Reading a nanobody interface on an enterobacterial periplasmic protein, one design at a time

The target is a periplasmic protein from Enterobacteriaceae, and the stretch shown may be one domain of it: MKKLMIAITLATVAAAPAHAINAKYREQLERSGCNEMNAGQGCDIHKTKAQNAAEAKKSQNFSKFAGTYSVFLRNGQRIGNKIIVVKPHEVRYNGHLAERPRVVNGVLLFSVQEAQFSITSTHGNELGTWFNDANDTGGTIGR
The starting design is a nanobody, numbered straight along its chain: EVQLVESGGGVVQPGGSLRLSCVASRIDISNLFMAWYRQTPGNQRDWLATIYTDGFKKYADSVKGRFTVSRDNAKNTVYLQMNSLRPEDTALYYCRDKVFDYWGQGTLVTVSS

In silico complex, binder last:
Amino acid sequence: MKKLMIAITLATVAAAPAHAINAKYREQLERSGCNEMNAGQGCDIHKTKAQNAAEAKKSQNFSKFAGTYSVFLRNGQRIGNKIIVVKPHEVRYNGHLAERPRVVNGVLLFSVQEAQFSITSTHGNELGTWFNDANDTGGTIGR
Amino acid sequence: EVQLVESGGGVVQPGGSLRLSCVASRIDISNLFMAWYRQTPGNQRDWLATIYTDGFKKYADSVKGRFTVSRDNAKNTVYLQMNSLRPEDTALYYCRDKVFDYWGQGTLVTVSS
Repeated sequence: MKKLMIAITLATVAAAPAHAINAKYREQLERSGCNEMNAGQGCDIHKTKAQNAAEAKKSQNFSKFAGTYSVFLRNGQRIGNKIIVVKPHEVRYNGHLAERPRVVNGVLLFSVQEAQFSITSTHGNELGTWFNDANDTGGTIGR
Repeated sequence: EVQLVESGGGVVQPGGSLRLSCVASRIDISNLFMAWYRQTPGNQRDWLATIYTDGFKKYADSVKGRFTVSRDNAKNTVYLQMNSLRPEDTALYYCRDKVFDYWGQGTLVTVSS
């Protein structure tokens, strides 16, 4: 179920009455199949419902990124050896399911609590990056 | 040395618009989570917006619908489009790399009649 009405991430600041702006935005949500939770975060209010469904299906295939990954601090210190496991339809961090995993624009993005992880390559030495708002930390992803 | 350099600040009337740019050098922003902050004298830096590596955007409530963050990875540049500016938007605006914690020196925006 993808219908969730939430704070509008694309809320318009306009001279028009707030009621008229909200009604137009809600119509865009209905036509696109987006909800307030996912608008601008994996669902495009300017695309059709069918286009968004096709993109959603593609975004849930992680096969290109399958494997194990390690996590490093900014200074290069390894803090998570093989802690990220990617399978065709799931991502785990330290044995637990990651939050909201998705592939968009060739990037696998997922969350673990306040931490955000981005895997952008599967070969070479630097495979991705991460940051954590809870303690203002960040670093890289590698093997 | 890694640098983030903001530009596009200036003086504008209330209701006006400005577009800020942040050009990075010696670091490739395509793999980075990039953000905009602002600061008034005597206060902490306030987070405004973050753009993710896949293009997703998050905004502080105070700027939602008025500000738009974007990136052009080919130009190694992040933008902040600011519309419907208000006097309380007057501040020094900073670009930040959240992964390695690099900051620009800021660009001044003044909104006054």
Structures and outcomes alike are computed, the outcomes by comparing modelled interfaces, and nothing here was measured.

1. When comparing with the starting design, could you tell me if the R96W/K98W version has improved binding to the target? Both residues sit in CDR3. Arg96 forms a salt bridge with the target's Asp136, though it also lies near the like-charged Arg74. Lys98 forms a salt bridge with Asp133, packs against Phe131 and makes a backbone hydrogen bond to Arg74. No, predicted binding has declined, and by a large margin. The model finds no placement it trusts for either tryptophan. A likely reason is that tryptophan, bulky and uncharged, cannot replace the pairing with the target's two aspartates. The starting design remains the best so far.

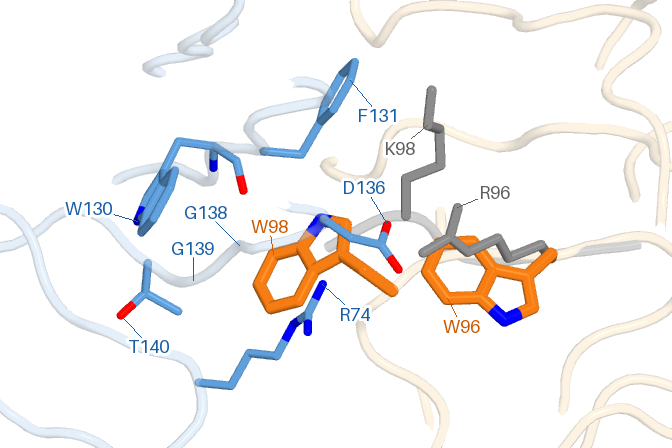
Close-up of R96W/K98W laid onto the earlier design's pose, old side chains gray, new ones orange and target residues blue, including Arg74, Phe131, Asp136 and Gly139. Dashes in these pictures mark polar contacts in a single prediction; some don't hold up in repeat predictions, and the text doesn't count them.

2. Report the expected binding outcome of N31H/F56N relative to the best design so far. Asn31, in CDR1, hydrogen-bonds to the target's Thr120, packs on it, and makes a backbone hydrogen bond to Thr129. Phe56, in CDR2, packs on Gln41. The design is likely impaired, and heavily so. His31 keeps the packing and the backbone bond but loses the hydrogen bond to Thr120, while Asn56 holds no steady contact. Nearby, Phe33 and Tyr52 both come off Leu109. The loss of Phe56's aromatic surface may contribute, but the pair cannot be split. The starting design stays in place.

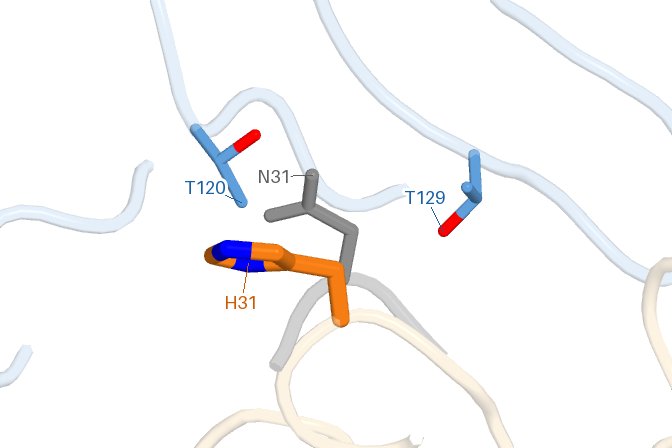
Close-up of N31H, with target residues Thr120 and Thr129.

3. I'd welcome your opinion on whether Y52F/F100Q pushes the affinity of the binder up or down. Tyr52, in CDR2, packs on the target's Leu109 and Gln116. Phe100, in CDR3, packs on Thr140. Down, by the prediction, and plainly. Phe52 keeps both of its neighbors, whereas Gln100 makes only glancing contact with Arg74 and Thr140. The likelier weak point is therefore position 100, where a polar side chain replaces a greasy aromatic one, though the loss of Tyr52's hydroxyl cannot be ruled out. The starting design is still the one to beat.

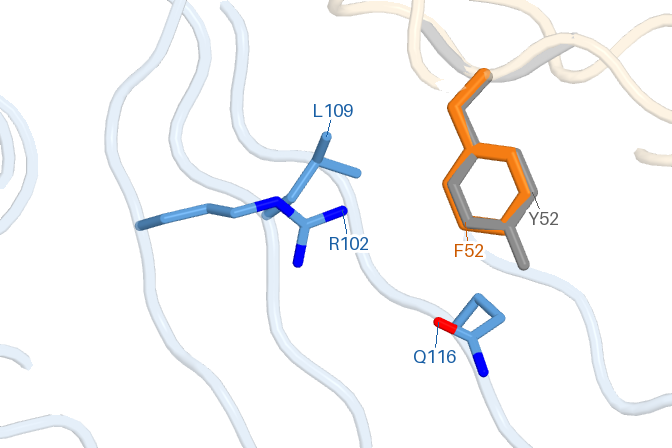
Close-up of Y52F, with target residues Arg102, Leu109 and Gln116.

4. Would you keep the F33Y/Y52W design or drop it? Phe33, in CDR1, packs on the target's Leu109, Gln116, Ser118 and Phe131, and Tyr52 packs on Leu109 and Gln116. Drop it; predicted binding suffers plainly. Tyr33 gains a hydrogen bond to Ser118 but no longer packs on Leu109 or Gln116, and Trp52 keeps only Gln116. Both edits leave Leu109, so lost hydrophobic contact there probably outweighs the new polar one. The starting design carries on unchanged.

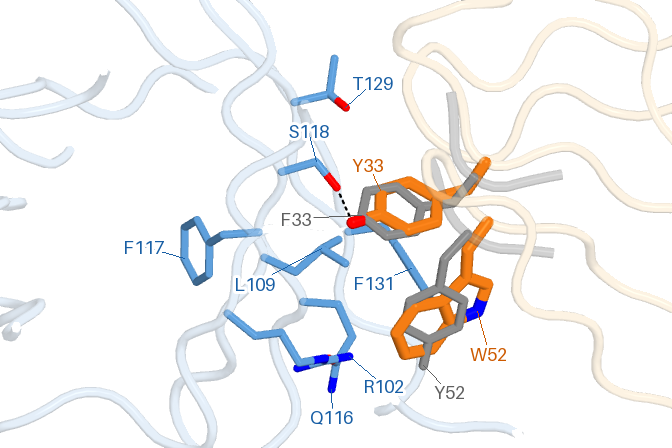
Close-up of F33Y/Y52W, with target residues including Leu109, Gln116, Ser118 and Phe131.

5. I only have budget for designs that improve binding. Does D54T/F56L qualify? Both positions are in CDR2. Asp54 packs on the target's Val104, Val107 and Leu109 and makes a backbone hydrogen bond to Asn105; Phe56 packs on Gln41. It doesn't; predicted binding falls a long way. Thr54 keeps every one of those contacts, while Leu56 swaps Gln41 for a faint touch on Arg102 and Leu109. The contacts alone don't account for so large a drop, although losing the negative charge of Asp54 may matter. The starting design holds its place.

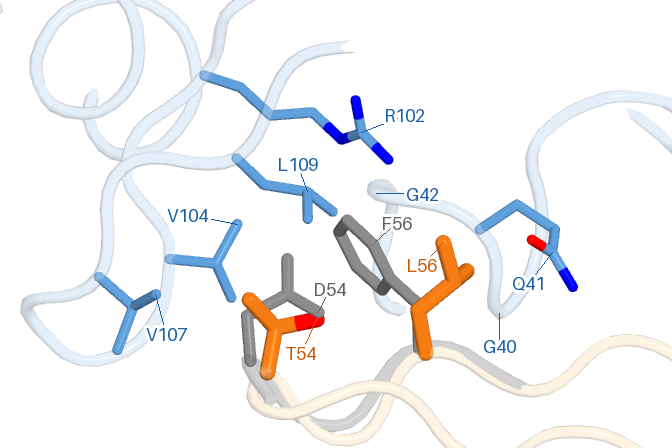
Close-up of D54T/F56L, with target residues including Gln41, Arg102, Val104, Val107 and Leu109.

6. Has binding improved in the Y59I/V99A version, compared with the best design so far? Tyr59, at the end of CDR2, has no steady contact with the target. Val99, in CDR3, packs on the target's Thr129 and Gly139 and makes a backbone hydrogen bond to Arg74. Yes, predicted binding has plainly improved. Ile59 still touches nothing steadily. Ala99 keeps Arg74 and Thr129 and now pairs backbone to backbone with Gly139; Phe33 also reaches Phe117, and Thr53 reaches Val107. The smaller side chain probably lets the two backbones come together, though Y59I came along and its share is unknown. Both edits are carried forward.

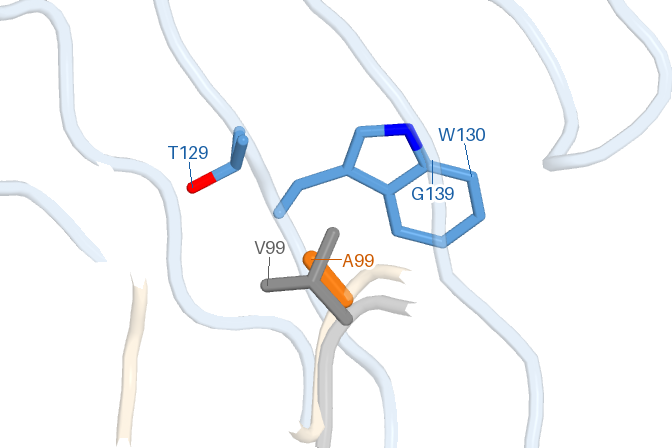
Close-up of V99A, with target residues Thr129, Trp130 and Gly139.

7. Report the expected outcome of A99L/F100E relative to this new best. Ala99 has the backbone bonds to the target's Arg74 and Gly139 and the packing on Thr129 just described, and Phe100 packs on Thr140. The design is likely impaired, severely. Neither new side chain is placed with confidence, so there are no contacts to read. Leucine is bulkier than alanine and may crowd the close backbone pairing at Gly139. The Y59I/V99A design remains the best so far.

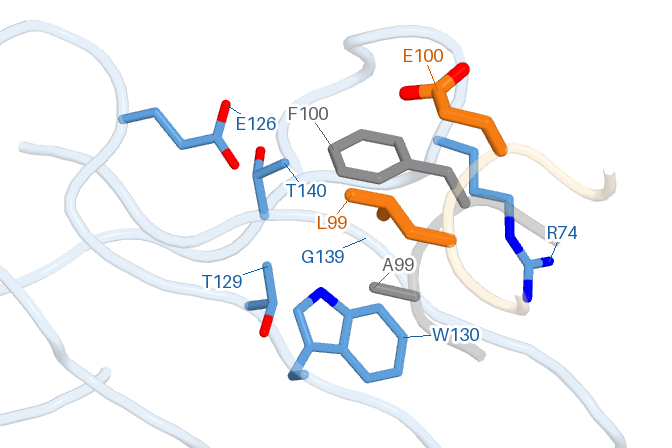
Close-up of A99L/F100E, with target residues including Arg74, Thr129, Gly139 and Thr140.

8. Does G55E/A99V push the affinity up or down? Gly55, in CDR2, has no steady contact with the target. At position 99, the edit restores the starting valine in place of the alanine that bonds to Arg74 and Gly139. Down, the model expects, and far down. Glu55 gains backbone bonds to Gln41, Gly42 and Arg102 and packs on Val104, but its negative charge lies close to the target's Asp44. Val99 packs on Gly139 without the paired backbone bond, and the whole binder shifts, with Phe33 leaving Leu109. Repulsion between Glu55 and Asp44 is one plausible cause. The best design is unchanged.

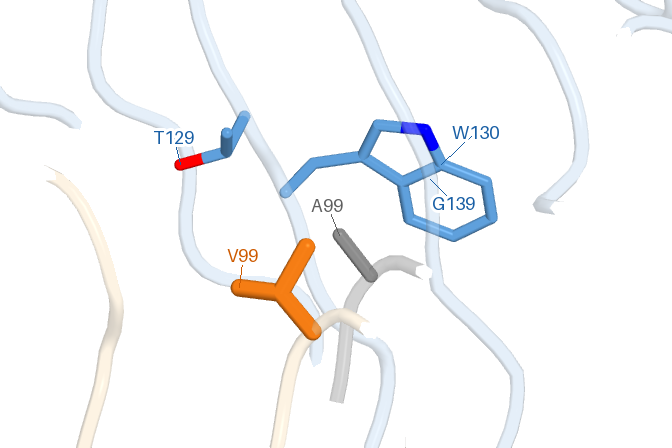
Close-up of A99V, with target residues Thr129, Trp130 and Gly139.

9. Would you keep A99Y/F100L or drop it? The edits fall on the same two CDR3 neighbors: Ala99, against the target's Arg74, Thr129 and Gly139, and Phe100, against Thr140. Drop it; predicted binding suffers badly. The model cannot place either residue reliably. Tyrosine is far larger than alanine, so crowding at position 99 is a fair guess, but this pair says little about leucine at 100 by itself. The Y59I/V99A design stays ahead.

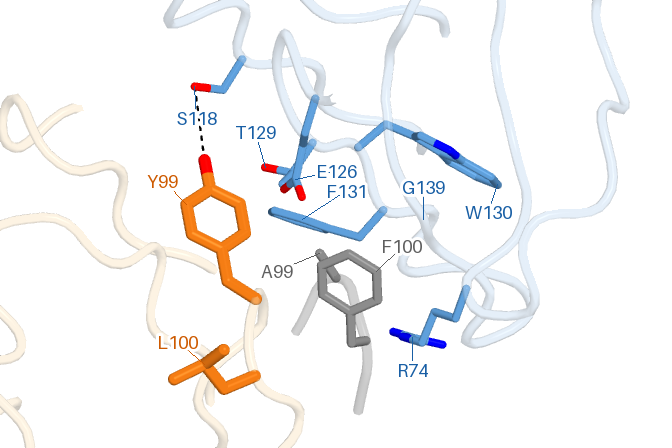
Close-up of A99Y/F100L, with target residues including Arg74, Thr129, Phe131 and Gly139.

10. With budget only for improvements, does T53L/A99D qualify? Thr53, in CDR2, hydrogen-bonds to the target's Ser118 and packs on Ser118 and Val107. Ala99 has its usual bonds to Arg74 and Gly139. It doesn't; predicted binding drops sharply. Leu53 packs on Val107 and Leu109 but loses the hydrogen bond to Ser118. Asp99 bonds to Thr129 and gives up both Arg74 and Gly139. The binder shifts, and Phe33 leaves Phe117 and Ser118. The lost polar and backbone bonds probably cost more than the new contacts return. The best design stays as it was.

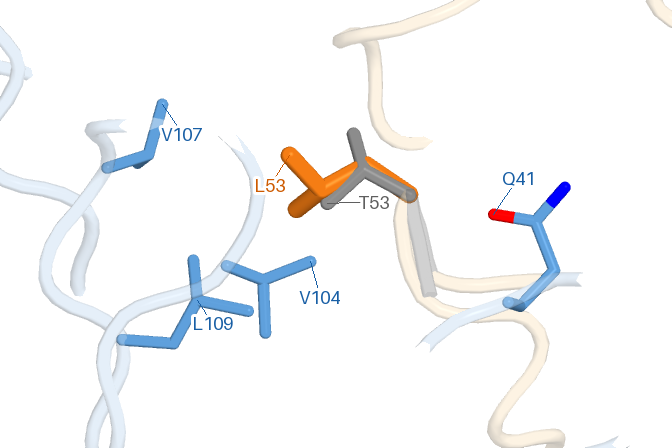
Close-up of T53L, with the old binder laid onto the new pose and target residues Gln41, Val104, Val107 and Leu109.

11. Is binding better in the S30L/K98E version than in the best design so far? Ser30, in CDR1, just grazes the target's Thr120. Lys98 has the salt bridge with Asp133, the packing on Phe131 and the backbone bond to Arg74. No, predicted binding has declined greatly. Neither new residue has a trustworthy placement. Glutamate reverses the charge of lysine, so it would be expected to repel Asp133 where lysine attracts it. The Y59I/V99A design is kept.

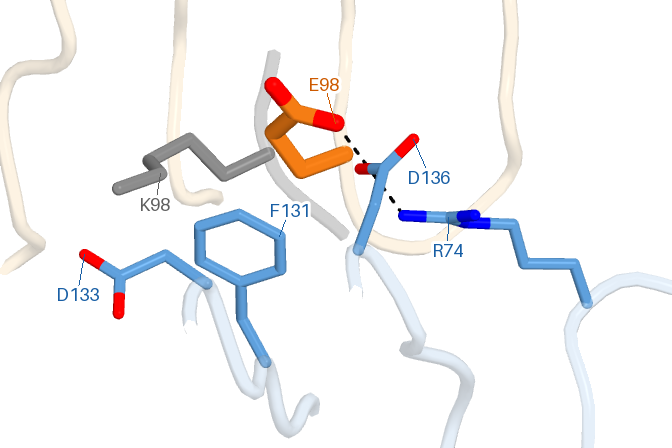
Close-up of K98E, with target residues Arg74, Phe131, Asp133 and Asp136.

12. Report the expected outcome of F33Y/K98M. Phe33 now packs on the target's Leu109, Gln116, Phe117, Ser118 and Phe131, and Lys98 is the partner of Asp133. The design is likely impaired, again by a wide margin, and the model settles on no dependable pose for either residue. Methionine is about as long as lysine but carries no charge, which suggests that length alone does not satisfy Asp133. The tyrosine may add to the loss. The best design does not change.

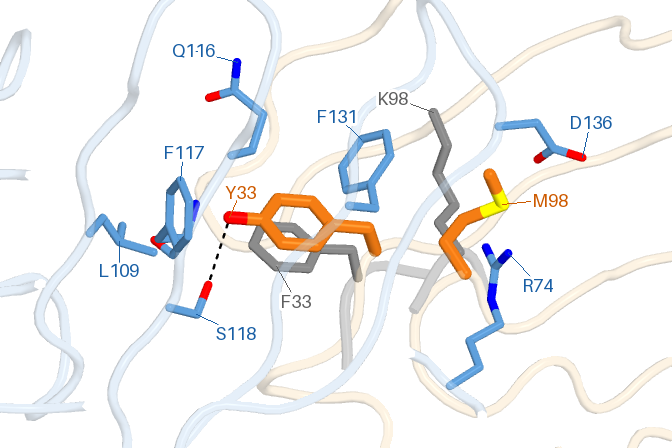
Close-up of F33Y/K98M, with target residues including Arg74, Leu109, Ser118, Phe131 and Asp136.

13. Up or down for F56Y/D101E? Phe56 packs on the target's Gln41. Asp101, at the end of CDR3, packs on Arg74 but lies near the like-charged Asp136. Down, by a large predicted step. On paper the new contacts look good: Tyr56 adds a hydrogen bond to Gln41, and Glu101 forms a salt bridge with Arg74. Yet Glu101 is still close to Asp136, Ala99 loses its backbone pairing with Gly139, and Thr53 loses Val107. Those losses may be part of the answer, but the contacts don't fully explain the result. The Y59I/V99A design remains in front.

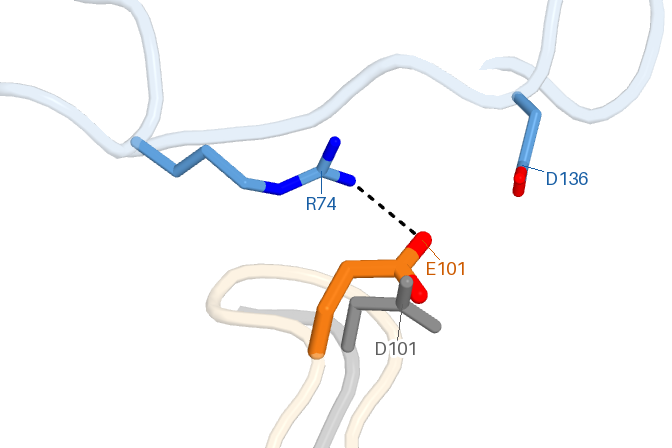
Close-up of D101E, with target residues Arg74 and Asp136.

14. Would you keep N31R/F33V? Asn31 hydrogen-bonds to the target's Thr120, packs on Thr120 and Gly128, and makes a backbone bond to Thr129. Phe33 packs on five residues, from Leu109 to Phe131. Drop it; predicted binding suffers heavily. No reliable placement emerges for either side chain. Valine is much smaller than phenylalanine and has no ring, so it probably cannot fill the same greasy patch, while the effect of arginine stays unresolved. The best design is the same as before.

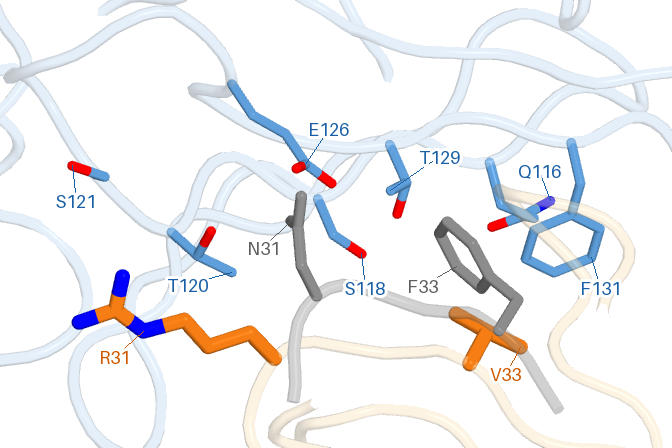
Close-up of N31R/F33V, with target residues including Gln116, Ser118, Thr120, Thr129 and Phe131.

15. Does F56Y/F100L qualify for a budget reserved for improvements? Phe56 packs on the target's Gln41, and Phe100 packs on Thr140. It qualifies; predicted binding goes up plainly. Tyr56 only brushes Arg102, and Leu100 packs on Gly139 in place of Thr140. Elsewhere, Phe33 adds Thr129, and Asp101 forms a salt bridge with Arg74 and is no longer close to Asp136. That better charge arrangement is a reasonable explanation, though which edit brings it about is not shown. Both edits join Y59I and V99A in the new best design.

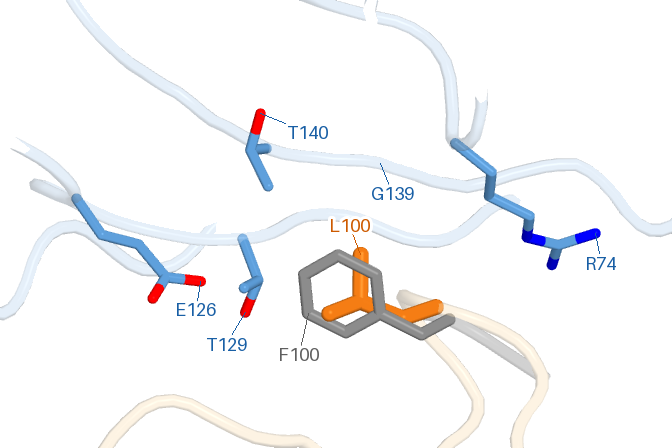
Close-up of F100L, with target residues Arg74, Glu126, Thr129, Gly139 and Thr140.

16. Against this new best, has the S30M/D101S version improved binding? Ser30 grazes the target's Thr120, and Asp101 packs on Arg74 and forms a salt bridge with it. No, predicted binding is about on a par. Met30 touches Thr120 as lightly as serine did, and Ser101 still packs on Arg74 but has no charge to pair with it. The salt bridge may therefore contribute little, unless S30M makes up for its loss. The edits are not carried forward.

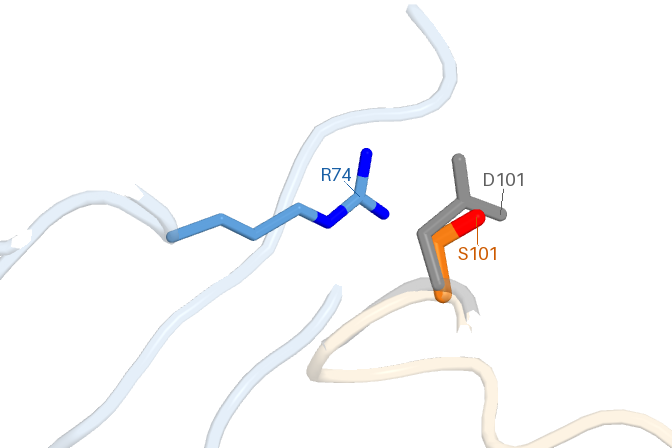
Close-up of D101S, with target residue Arg74.

17. Report the expected outcome of N31T/R96Y. Asn31 has its hydrogen bond to the target's Thr120, its packing on Thr120 and Gly128, and its backbone bond to Thr129. Arg96 has its salt bridge with Asp136. The design is likely impaired, by a large margin. Thr31 keeps the backbone bond and the packing on Thr120 but loses the hydrogen bond and Gly128. Tyr96 merely skims Arg74, and Asp101 loses its salt bridge there. Giving up the charge pairing with Asp136 is a likely cause, with N31T possibly adding to it. The best design stands.

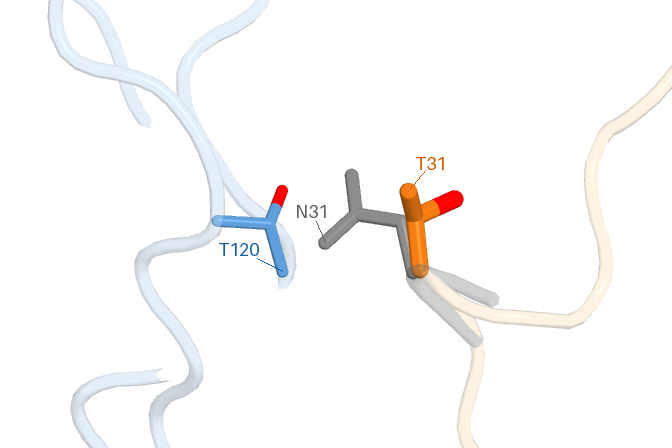
Close-up of N31T, with the old binder laid onto the new pose and target residue Thr120.

18. Up or down for Y52L/A99V? Tyr52 packs on the target's Gln116, and Ala99 makes the backbone bonds to Arg74 and Gly139 and packs on Thr129. Down, by a large predicted margin, with no confident position for either new residue. Leucine lacks tyrosine's ring and hydroxyl, and valine adds bulk beside Gly139; either could be at fault. The design is not carried forward.

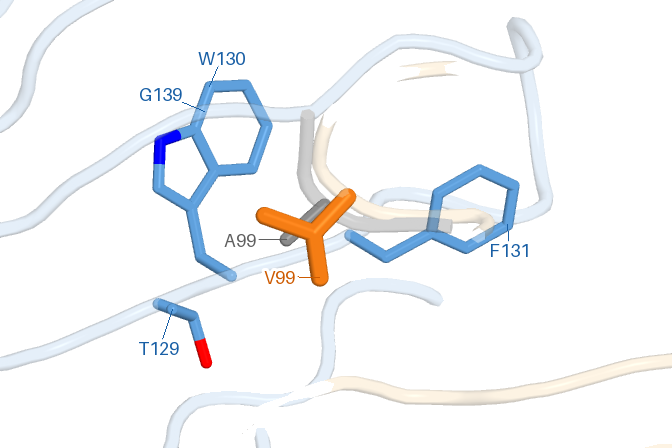
Close-up of A99V, with target residues Thr129, Trp130, Phe131 and Gly139.

The best design overall is the starting nanobody with F56Y, Y59I, V99A and F100L, predicted to bind better than the start: EVQLVESGGGVVQPGGSLRLSCVASRIDISNLFMAWYRQTPGNQRDWLATIYTDGYKKIADSVKGRFTVSRDNAKNTVYLQMNSLRPEDTALYYCRDKALDYWGQGTLVTVSS

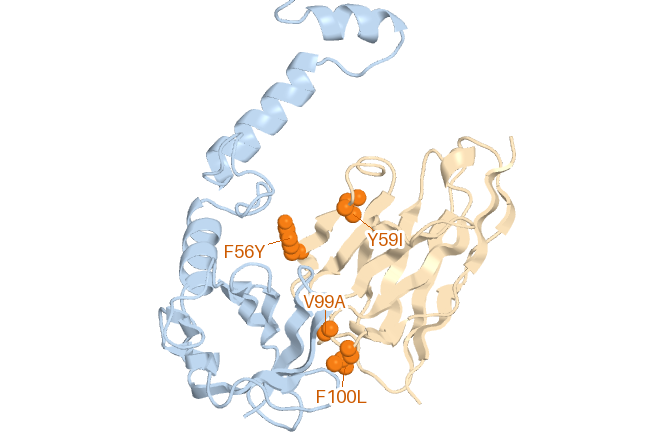
The whole final complex, target pale blue and binder pale orange, with the side chains that differ from the start as orange spheres.

What does this target want from a binder? The predictions favor positive charge at 96 and 98 in CDR3, facing the target's Asp136 and Asp133; aromatic, acidic and uncharged replacements there all came in designs that fell far. Position 99 favors a small, uncharged side chain, best seen as alanine, which leaves room for backbone pairing with Gly139. Valine, leucine, tyrosine and aspartate all sat in designs predicted to be much worse.

In CDR1, Phe33 suits the greasy patch around Leu109, Phe117 and Phe131, and Asn31 suits Thr120. In CDR2, the predictions favor keeping Tyr52, Thr53 with its hydrogen bond to Ser118, and Asp54, which in the final design forms a salt bridge with Arg102. A glutamate at 55, close to Asp44, is best avoided.

Other positions are less settled. Leucine at 100 and tyrosine at 56 each appear in both a losing pair and the winning one, so their partners matter. Position 101 seems to tolerate serine, at least alongside S30M. Since every design changed two residues at once, these are leanings to test singly, not rules.